Engineer: What is the target, and which design do we start from?

Analyst: The target is the Bacteriophage Lambda NinG protein, from Bacteroidota, possibly one domain of it. The binder is a nanobody. Everything here, structure or outcome, is a model's prediction and not a laboratory result. Numbering is sequential along each chain.

Target sequence: MEASIIRHYHNKSISQLIKLATKYFNNFIRQRGTSGGYFTCISCGRTQSISQLNAGHFYSAGAHAVTRFDEDNTWEQCIRCNLHLHGNLTYYRKGLEQKIGLNRLRKLDEKIAMSRHTHFRWDRFSLIEIIERYKSKVL

Starting binder: QVQLVESGGGLVRTGGSLRLSCAASGSTYSFRYMKWYRQAPGLQREWIATIARGGPTNYASSVEGRFTGSRENEETVYLYLNNLEPEDTAVYYCEVWSSLDDRYYWGQGTQVTVSS

Structure prediction before any mutation:
């Protein structure tokens, strides 16, 4: 990664970098989940206008830092399922199975299981790489 | 690579009926959702029906009660268009998500024209 890119972010804390990475990552997830101005919720399966669209995490970002920016862990979810049903995780898992298949879902579960033996945290350079990656994918 | 082919469009009188079909080829994988959209001249593409594997079909309010979606098999869906009106004139498209390619695929569409 070029030094000029690293210098661009020099005045941002880790917390600010996480917030910025989250913004671009979630924008990418919403864009990937949208077709014809609509999305189909990964958990409830209803097709809805993008006004109802969130980027929902299967393994929550707060509890599972390692999967915060994982594309297999984050999919289109409606506000009701994400917010009012607290992720609707039983049906989310069923939707994941059909969205990514059993092998990728197993690998996601293994990633979480292995992370329980570490104190995983995002470092500055990894966060800048995430920001630059998803900024280019949304543009 | 997935290819979708819509068929069954045509010219029909107001009040008439048509059956559209969408067939997926180039893959043996089952699709979680097969969706129907339509696009009238000068308008944006409009979602009309979602046909889930093993689950209920849901419809846009503009067509609910007149259109019925069904799934023939893992690769083929139908859309039954009943009580057609001139406002239903559009190109009708189907769409799927591919877990292998991580992208949406669209068909080329089938024209439905409803005359007065």
């Amino acid at each position: 990664m070029e030094a000029s890119i690293i210098r661009h972010y020099h005045n941002k804390s880790i917390s600010q970098l996480i917030k910025l990475a989250t913004k671009y990552f979630n924008n990418f997830i919403r864009q990937r989940g949208t077709s014809g101005g609509y999305f189909t919720c990964i958990s409830c399966g209803r097709t809805q206008s993008i006004s109802q669209l969130n980027a929902g995490h299967f393994y929550s970002a707060g509890a599972h830092a390692v999967t915060r920016f994982d594309e297999d862990n984050t999919w289109e979810q409606c506000i009701r399922c994400n917010l009012h049903l607290h992720g609707n995780l039983t049906y989310y898992r069923k939707g994941l199975e059909q969205k990514i298949g059993l092998n990728r879902l197993r690998k996601l579960d293994e990633k979480i299981a292995m992370s329980r033996h570490t104190h995983f945290r995002w470092d500055r350079f990894s966060l800048i790489e995430i920001i630059e990656r998803y900024k280019s994918k949304v543009l | 690579q997935v290819q979708l082919v819509e068929s069954g469009g045509g010219l029909v009188r107001t009040g008439g009926s048509l059956r559209l079909s969408c067939a997926a080829s180039g893959s043996t994988y089952s699709f979680r959702y097969m969706k129907w959209y339509r696009q009238a001249p000068g308008l944006q593409r409009e979602w009309i029906a979602t046909i889930a594997r093993g689950g209920p079909t849901n419809y846009a309010s503009s067509v609910e009660g007149r259109f019925t979606g069904s799934r023939e098999n893992e690769e083929t869906v139908y859309l039954y268009l009943n009580n057609l009106e001139p406002e239903d004139t559009a190109v009708y498209y189907c769409e799927v998500w591919s877990s292998l390619d991580d992208r949406y695929y669209w068909g080329q569409g089938t024209q439905v024209t409803v005359s007065s």

Engineer: How does the starting design sit?

Analyst: In the model, all three CDRs and some framework touch the target. Binder K35 hydrogen-bonds target T40, T50 bonds T47, and E95 bonds S35. Y33 lies on T40 and G45, R32 on Q98, and Y104 on S35. W97 packs against W75 and K99, while D102 forms a salt bridge with R104.

Engineer: Trial 1 makes R32V in CDR1 and A52L in CDR2. Is the pair predicted to be favourable for binding the target?

Analyst: Yes, favourable by prediction, so both become part of the parent. V32 still packs on target Q98, and L52 now reaches G45, which A52 did not touch. The larger nonpolar side chain probably helps, though the two substitutions can't be separated.

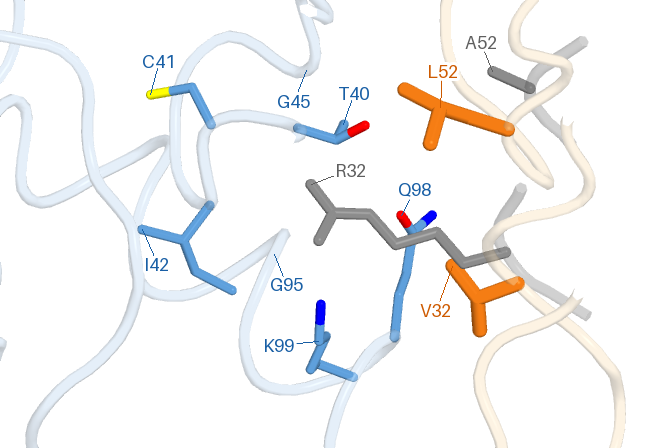
R32V and A52L near target residues G45, Q98 and K99, with old side chains gray, new ones orange and the target blue. In every panel, a dashed line is a polar contact in that particular model; some don't hold up in repeat predictions, and the text doesn't count them.

Engineer: Trial 2 combines K35S in CDR1 with S99V and Y104N in CDR3. Does it favour or disfavour binding?

Analyst: It is predicted to disfavour binding strongly, and the parent stays. The model can't place this variant with confidence, so there are no new contacts to read. In the parent, K35 bonds T40, while Y104 packs on S35 and bonds K99. Serine is too short to replace lysine's reach, which may be part of the problem.

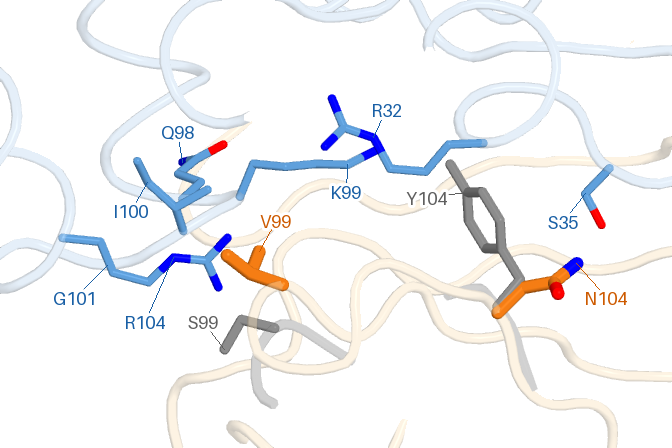
S99V and Y104N, laid onto the earlier design's pose, near target residues S35, K99 and R104.

Engineer: Trial 3 is K35H in CDR1 with L52H in CDR2. Would that likely compromise the binder's hold?

Analyst: Yes, a severe loss is predicted, and the parent is unchanged. Again no trustworthy placement emerges. What is at stake is K35's bond to T40 and L52's packing on G45. Histidine is more polar than leucine, which may suit the second spot poorly, but the pair doesn't show which substitution matters more.

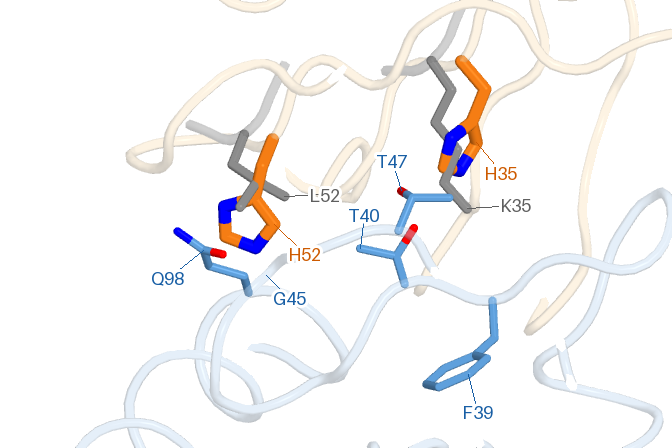
K35H and L52H near target residues T40, G45 and T47.

Engineer: Trial 4 has Y29T in CDR1, N58D in CDR2 and Y104N in CDR3. Does it compromise recognition of the target?

Analyst: Yes, recognition is predicted to be badly compromised, so the parent stands. D58 does gain a salt bridge with target R46, but it gives up N58's bond to the backbone of G45. N104 loses Y104's contacts with S35 and K99, and residue 29 touches nothing steadily either way. The loss of an aromatic ring at 104 may outweigh the new charge pair.

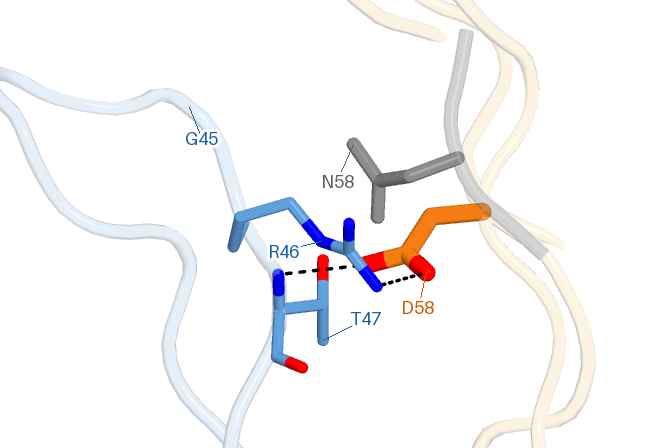
N58D near target residues G45, R46 and T47.

Engineer: Trial 5 brings V32G and Y33F in CDR1 and T50Y in CDR2. Is this variant worse than the parent at binding?

Analyst: Yes, far worse by prediction, and none of it is kept. The model finds no reliable pose. Before, V32 packs on Q98, Y33 on T40 and K99, and T50 bonds T47. Tyrosine is much bulkier than threonine, so crowding at 50 is one possible cause.

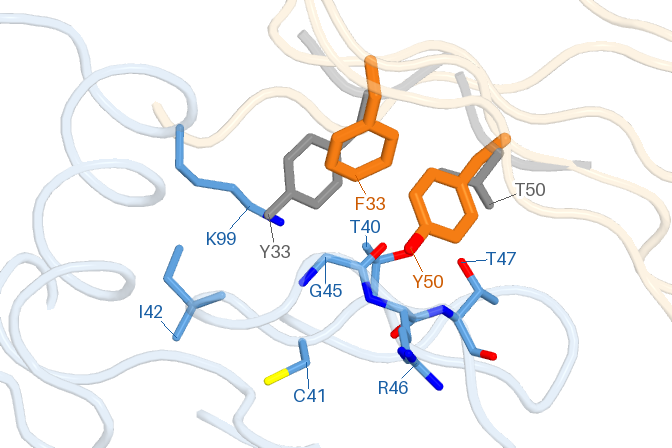
Y33F and T50Y, laid onto the earlier design's pose, near target residues T40, T47 and K99.

Engineer: Trial 6 is L52Y and R53K in CDR2 with Y104I in CDR3. Tell me plainly: does it help or harm binding?

Analyst: It harms, and heavily, according to the prediction; the parent remains. The binder settles elsewhere on the target, with Y52 against M114, T118 and F120 and I104 on H117. The parent's contacts, L52 on G45 and Y104 on S35 among them, are gone. Which substitution drives the move is unclear.

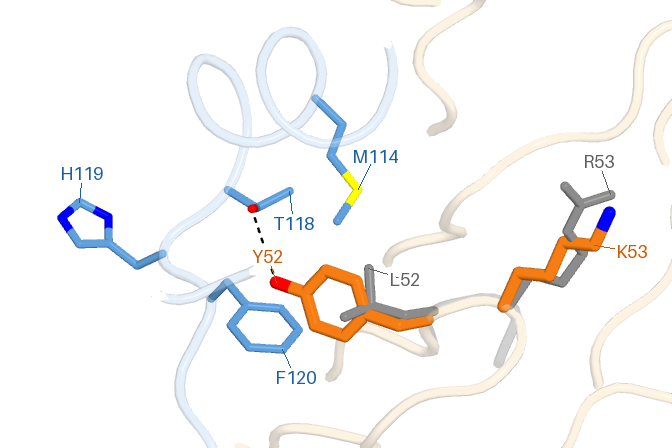
L52Y and R53K near target residues M114, T118 and F120, with the old binder laid onto the new pose.

Engineer: Trial 7 tries Y29F in CDR1, T50S in CDR2 and Y104F in CDR3. Is that a favourable change?

Analyst: Neutral: predicted binding is about the same, so the parent is kept. S50 retains the hydroxyl and the bond to T47. F104 loses the bond to K99 but keeps its ring on S35 and adds G33. Conserving these chemical features probably explains the small effect.

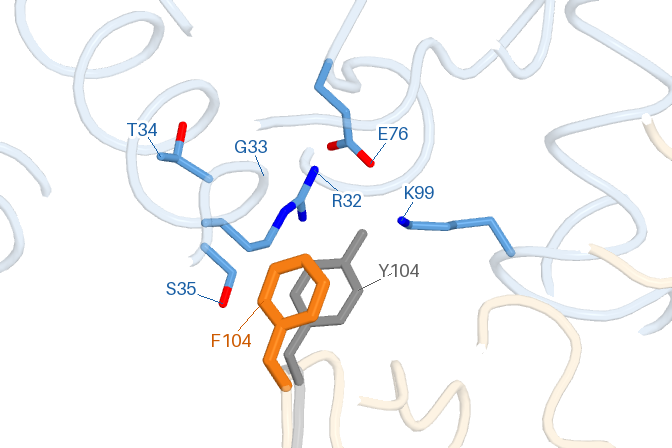
Y104F near target residues G33, S35 and K99.

Engineer: Trial 8 has Y29R in CDR1, N58F in CDR2 and Y104R in CDR3. Does it favour or disfavour binding?

Analyst: It disfavours binding by a wide margin in the prediction, and the parent holds. No confident placement results. N58 had bonded the backbone of G45 and T47, and phenylalanine's side chain cannot hydrogen-bond that way. R104 would also bring positive charge towards K99, a plausible second penalty.

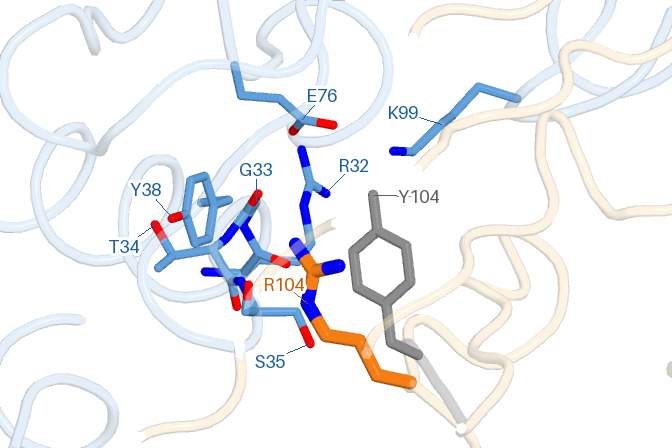
Y104R, laid onto the earlier design's pose, near target residues R32, S35 and K99.

Engineer: Trial 9 pairs Y33I in CDR1 with S99E in CDR3. Would it likely compromise the hold on the target?

Analyst: Yes, very likely by prediction, and the parent is retained. The pose is again too uncertain to interpret. Y33 packs on T40 and K99 in the parent; isoleucine has neither its ring nor its hydroxyl, which may matter. S99 bonds R104 through its own backbone, so that contact doesn't explain why glutamate would fail.

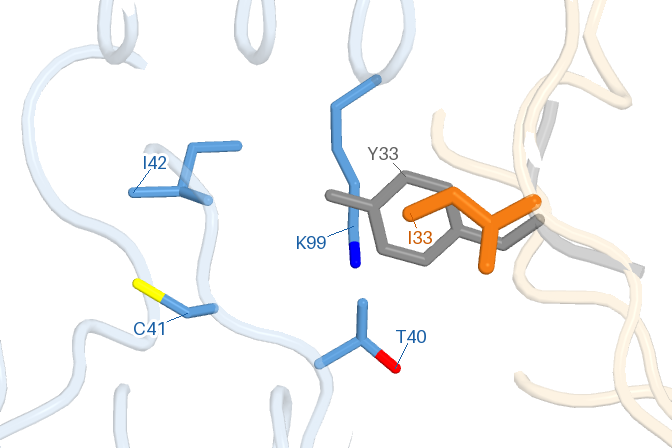
Y33I, laid onto the earlier design's pose, near target residues T40, I42 and K99.

Engineer: Trial 10 is G54F in CDR2 with S99Y in CDR3. Does it compromise recognition?

Analyst: Yes, recognition is predicted to suffer greatly, and the parent stays. Yet both new rings find contacts: F54 on Q98, Y99 on I100 and G101. Meanwhile R53 loses its backbone bond to Q98 and W97 comes off R32. The added bulk may disturb its neighbours, but the contacts don't fully account for so large a drop.

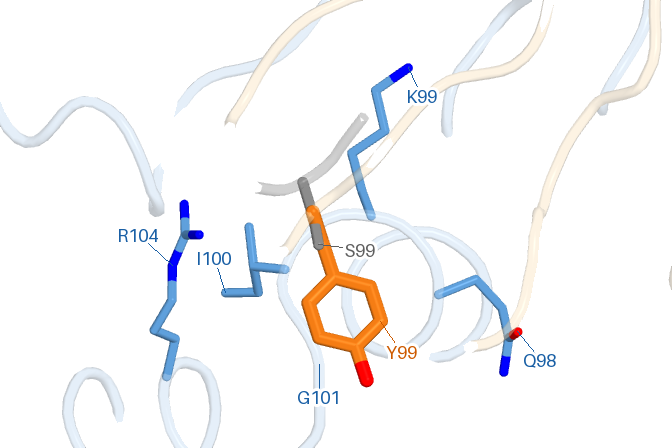
S99Y near target residues K99, I100, G101 and R104.

Engineer: Trial 11 makes T50R in CDR2, with E95D and D102N in CDR3. Is it worse than the parent?

Analyst: Yes, plainly worse by prediction, though not among the steepest falls; the parent remains. R50 bonds the backbone of G45 but loses T47, and K35's bond to T40 and L52's packing on G45 vanish. D95 keeps the bond to S35. N102 still bonds R104, but without a charge it can't form the salt bridge, a likely weakness.

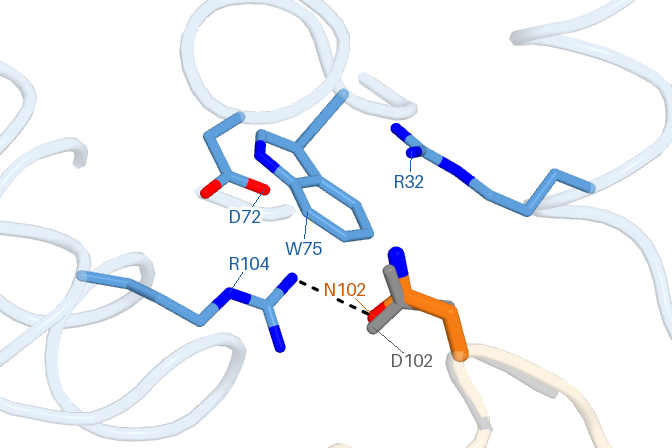
D102N near target residues R32, D72 and R104.

Engineer: Trial 12 combines S30I in CDR1 with W97F and Y104H in CDR3. Does it help or harm binding?

Analyst: It helps, by a large predicted margin, and all three substitutions join the parent. F97 keeps W97's packing on R32, W75 and K99, losing only a bond to the backbone of K99. H104 stays on S35 and now bonds the backbone of R32 and T34. I30 has no steady contact. Histidine's polar ring probably suits this site, but the gain can't be assigned to it alone.

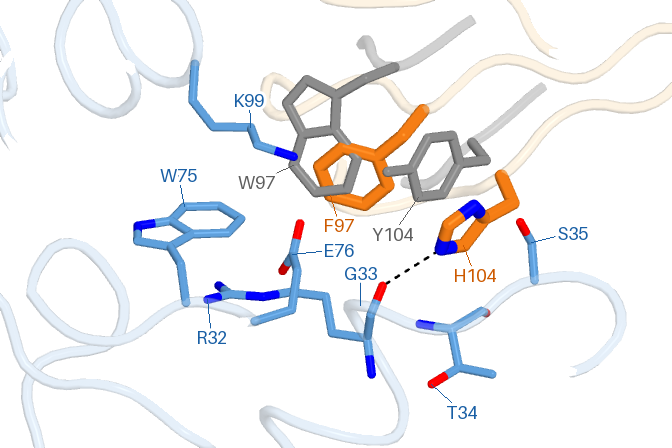
Y104H and W97F near target residues R32, T34, S35 and W75.

Engineer: Trial 13 has R53Y in CDR2, with D102A and H104Y in CDR3. Is it a favourable change?

Analyst: No, strongly unfavourable by prediction, so the parent is untouched. D102 now forms a salt bridge with R32, and alanine, having no charge, leaves only a faint contact. Y104 still packs on S35 and bonds the backbone of G33. Losing the charge pair is the likeliest visible cost.

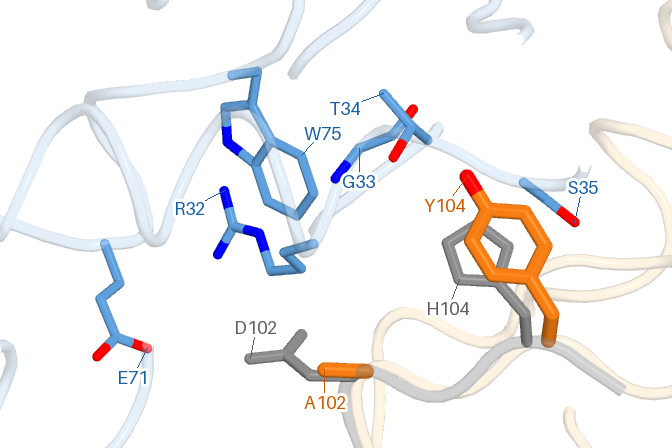
H104Y and D102A near target residues R32, G33, S35 and E71.

Engineer: Trial 14 is R53K in CDR2, with E95D and S99G in CDR3. Does it favour or disfavour binding?

Analyst: It is predicted to disfavour binding severely, and the parent stands. G99 keeps the backbone bond to R104 but, lacking a side chain, loses S99's bond and packing at K99. D95 still bonds S35 but no longer packs there, and K53 grazes Q98 much as R53 did. These modest losses only partly explain the result.

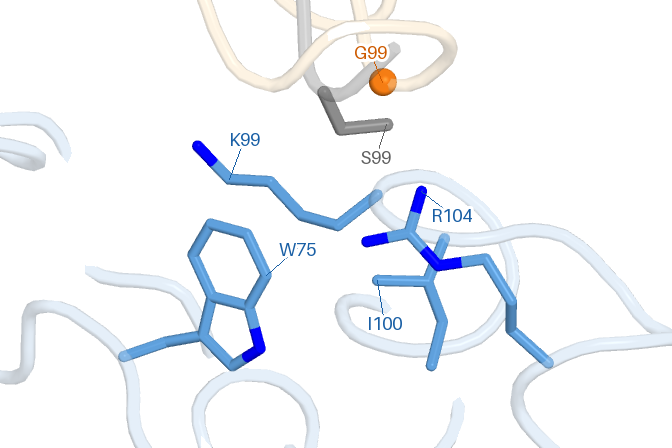
S99G near target residues K99, I100 and R104.

Engineer: Trial 15 brings Y29S and V32Y in CDR1 and P56R in CDR2. Would it likely compromise the hold?

Analyst: Unlikely; the hold is predicted to tighten, and the trio enters the parent. Y32 packs on I42, G95, Q98 and K99 and bonds the backbone of C41 and I42, well beyond V32's reach. R56 bonds the backbone of C44, where P56 touched nothing. S29 loses Y29's bond to K99. The larger, polar side chains at 32 and 56 probably outweigh that.

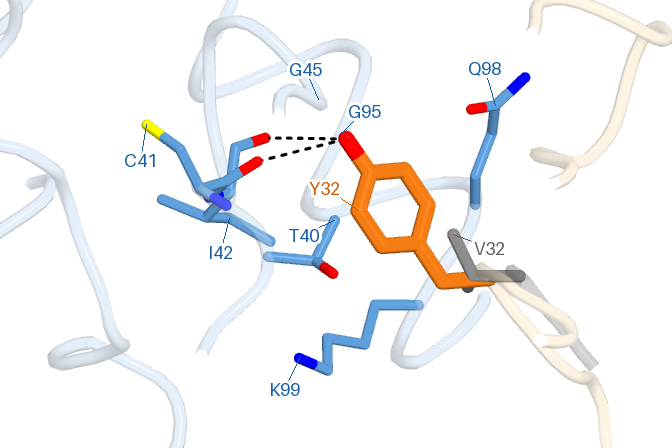
V32Y near target residues C41, I42, G95 and Q98.

Engineer: Which design ends up best?

Analyst: The parent after trial 15, predicted to bind far better than the start. It carries Y29S, S30I, R32Y, A52L, P56R, W97F and Y104H.

Final binder: QVQLVESGGGLVRTGGSLRLSCAASGSTSIFYYMKWYRQAPGLQREWIATILRGGRTNYASSVEGRFTGSRENEETVYLYLNNLEPEDTAVYYCEVFSSLDDRHYWGQGTQVTVSS

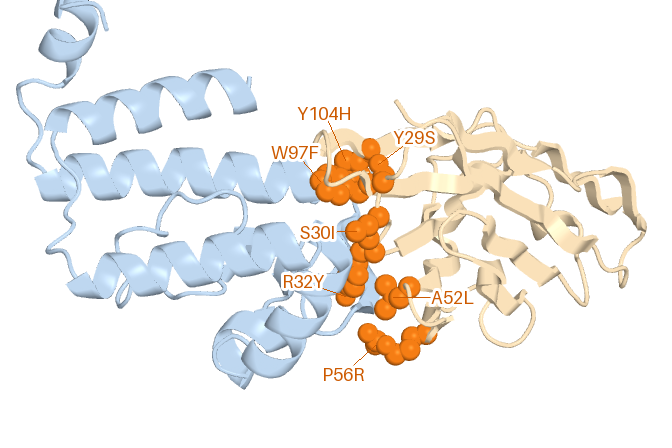
The whole final complex, target pale blue and binder pale orange, with side chains that differ from the start as orange spheres.

Engineer: So what does this target want from a binder?

Analyst: Substitutions always came in groups, so these are leanings that the predictions favor, not isolated effects. At 32, favor a large side chain that can both pack and hydrogen-bond: tyrosine covers I42 to Q98, while glycine appears in a failure. Keep Y33 on T40 and K35 bonded to T40; every replacement tried there sits in a losing group.

At 50, keep a small hydroxyl side chain for T47, since serine is tolerated and tyrosine and arginine are not favored. Leucine at 52 suits G45, N58 serves the nearby backbone, and arginine at 56 reaches C44.

In CDR3, keep E95 for S35, an aromatic at 97 for R32 and W75, and a small serine at 99. Keep an acid at 102, facing the target's arginines. At 104, favor a ring over S35, with histidine in the best design; asparagine, arginine and isoleucine all fall in failed groups. Above all, avoid bulk at 50 or 99, and avoid trading away K35 or the charge at 102.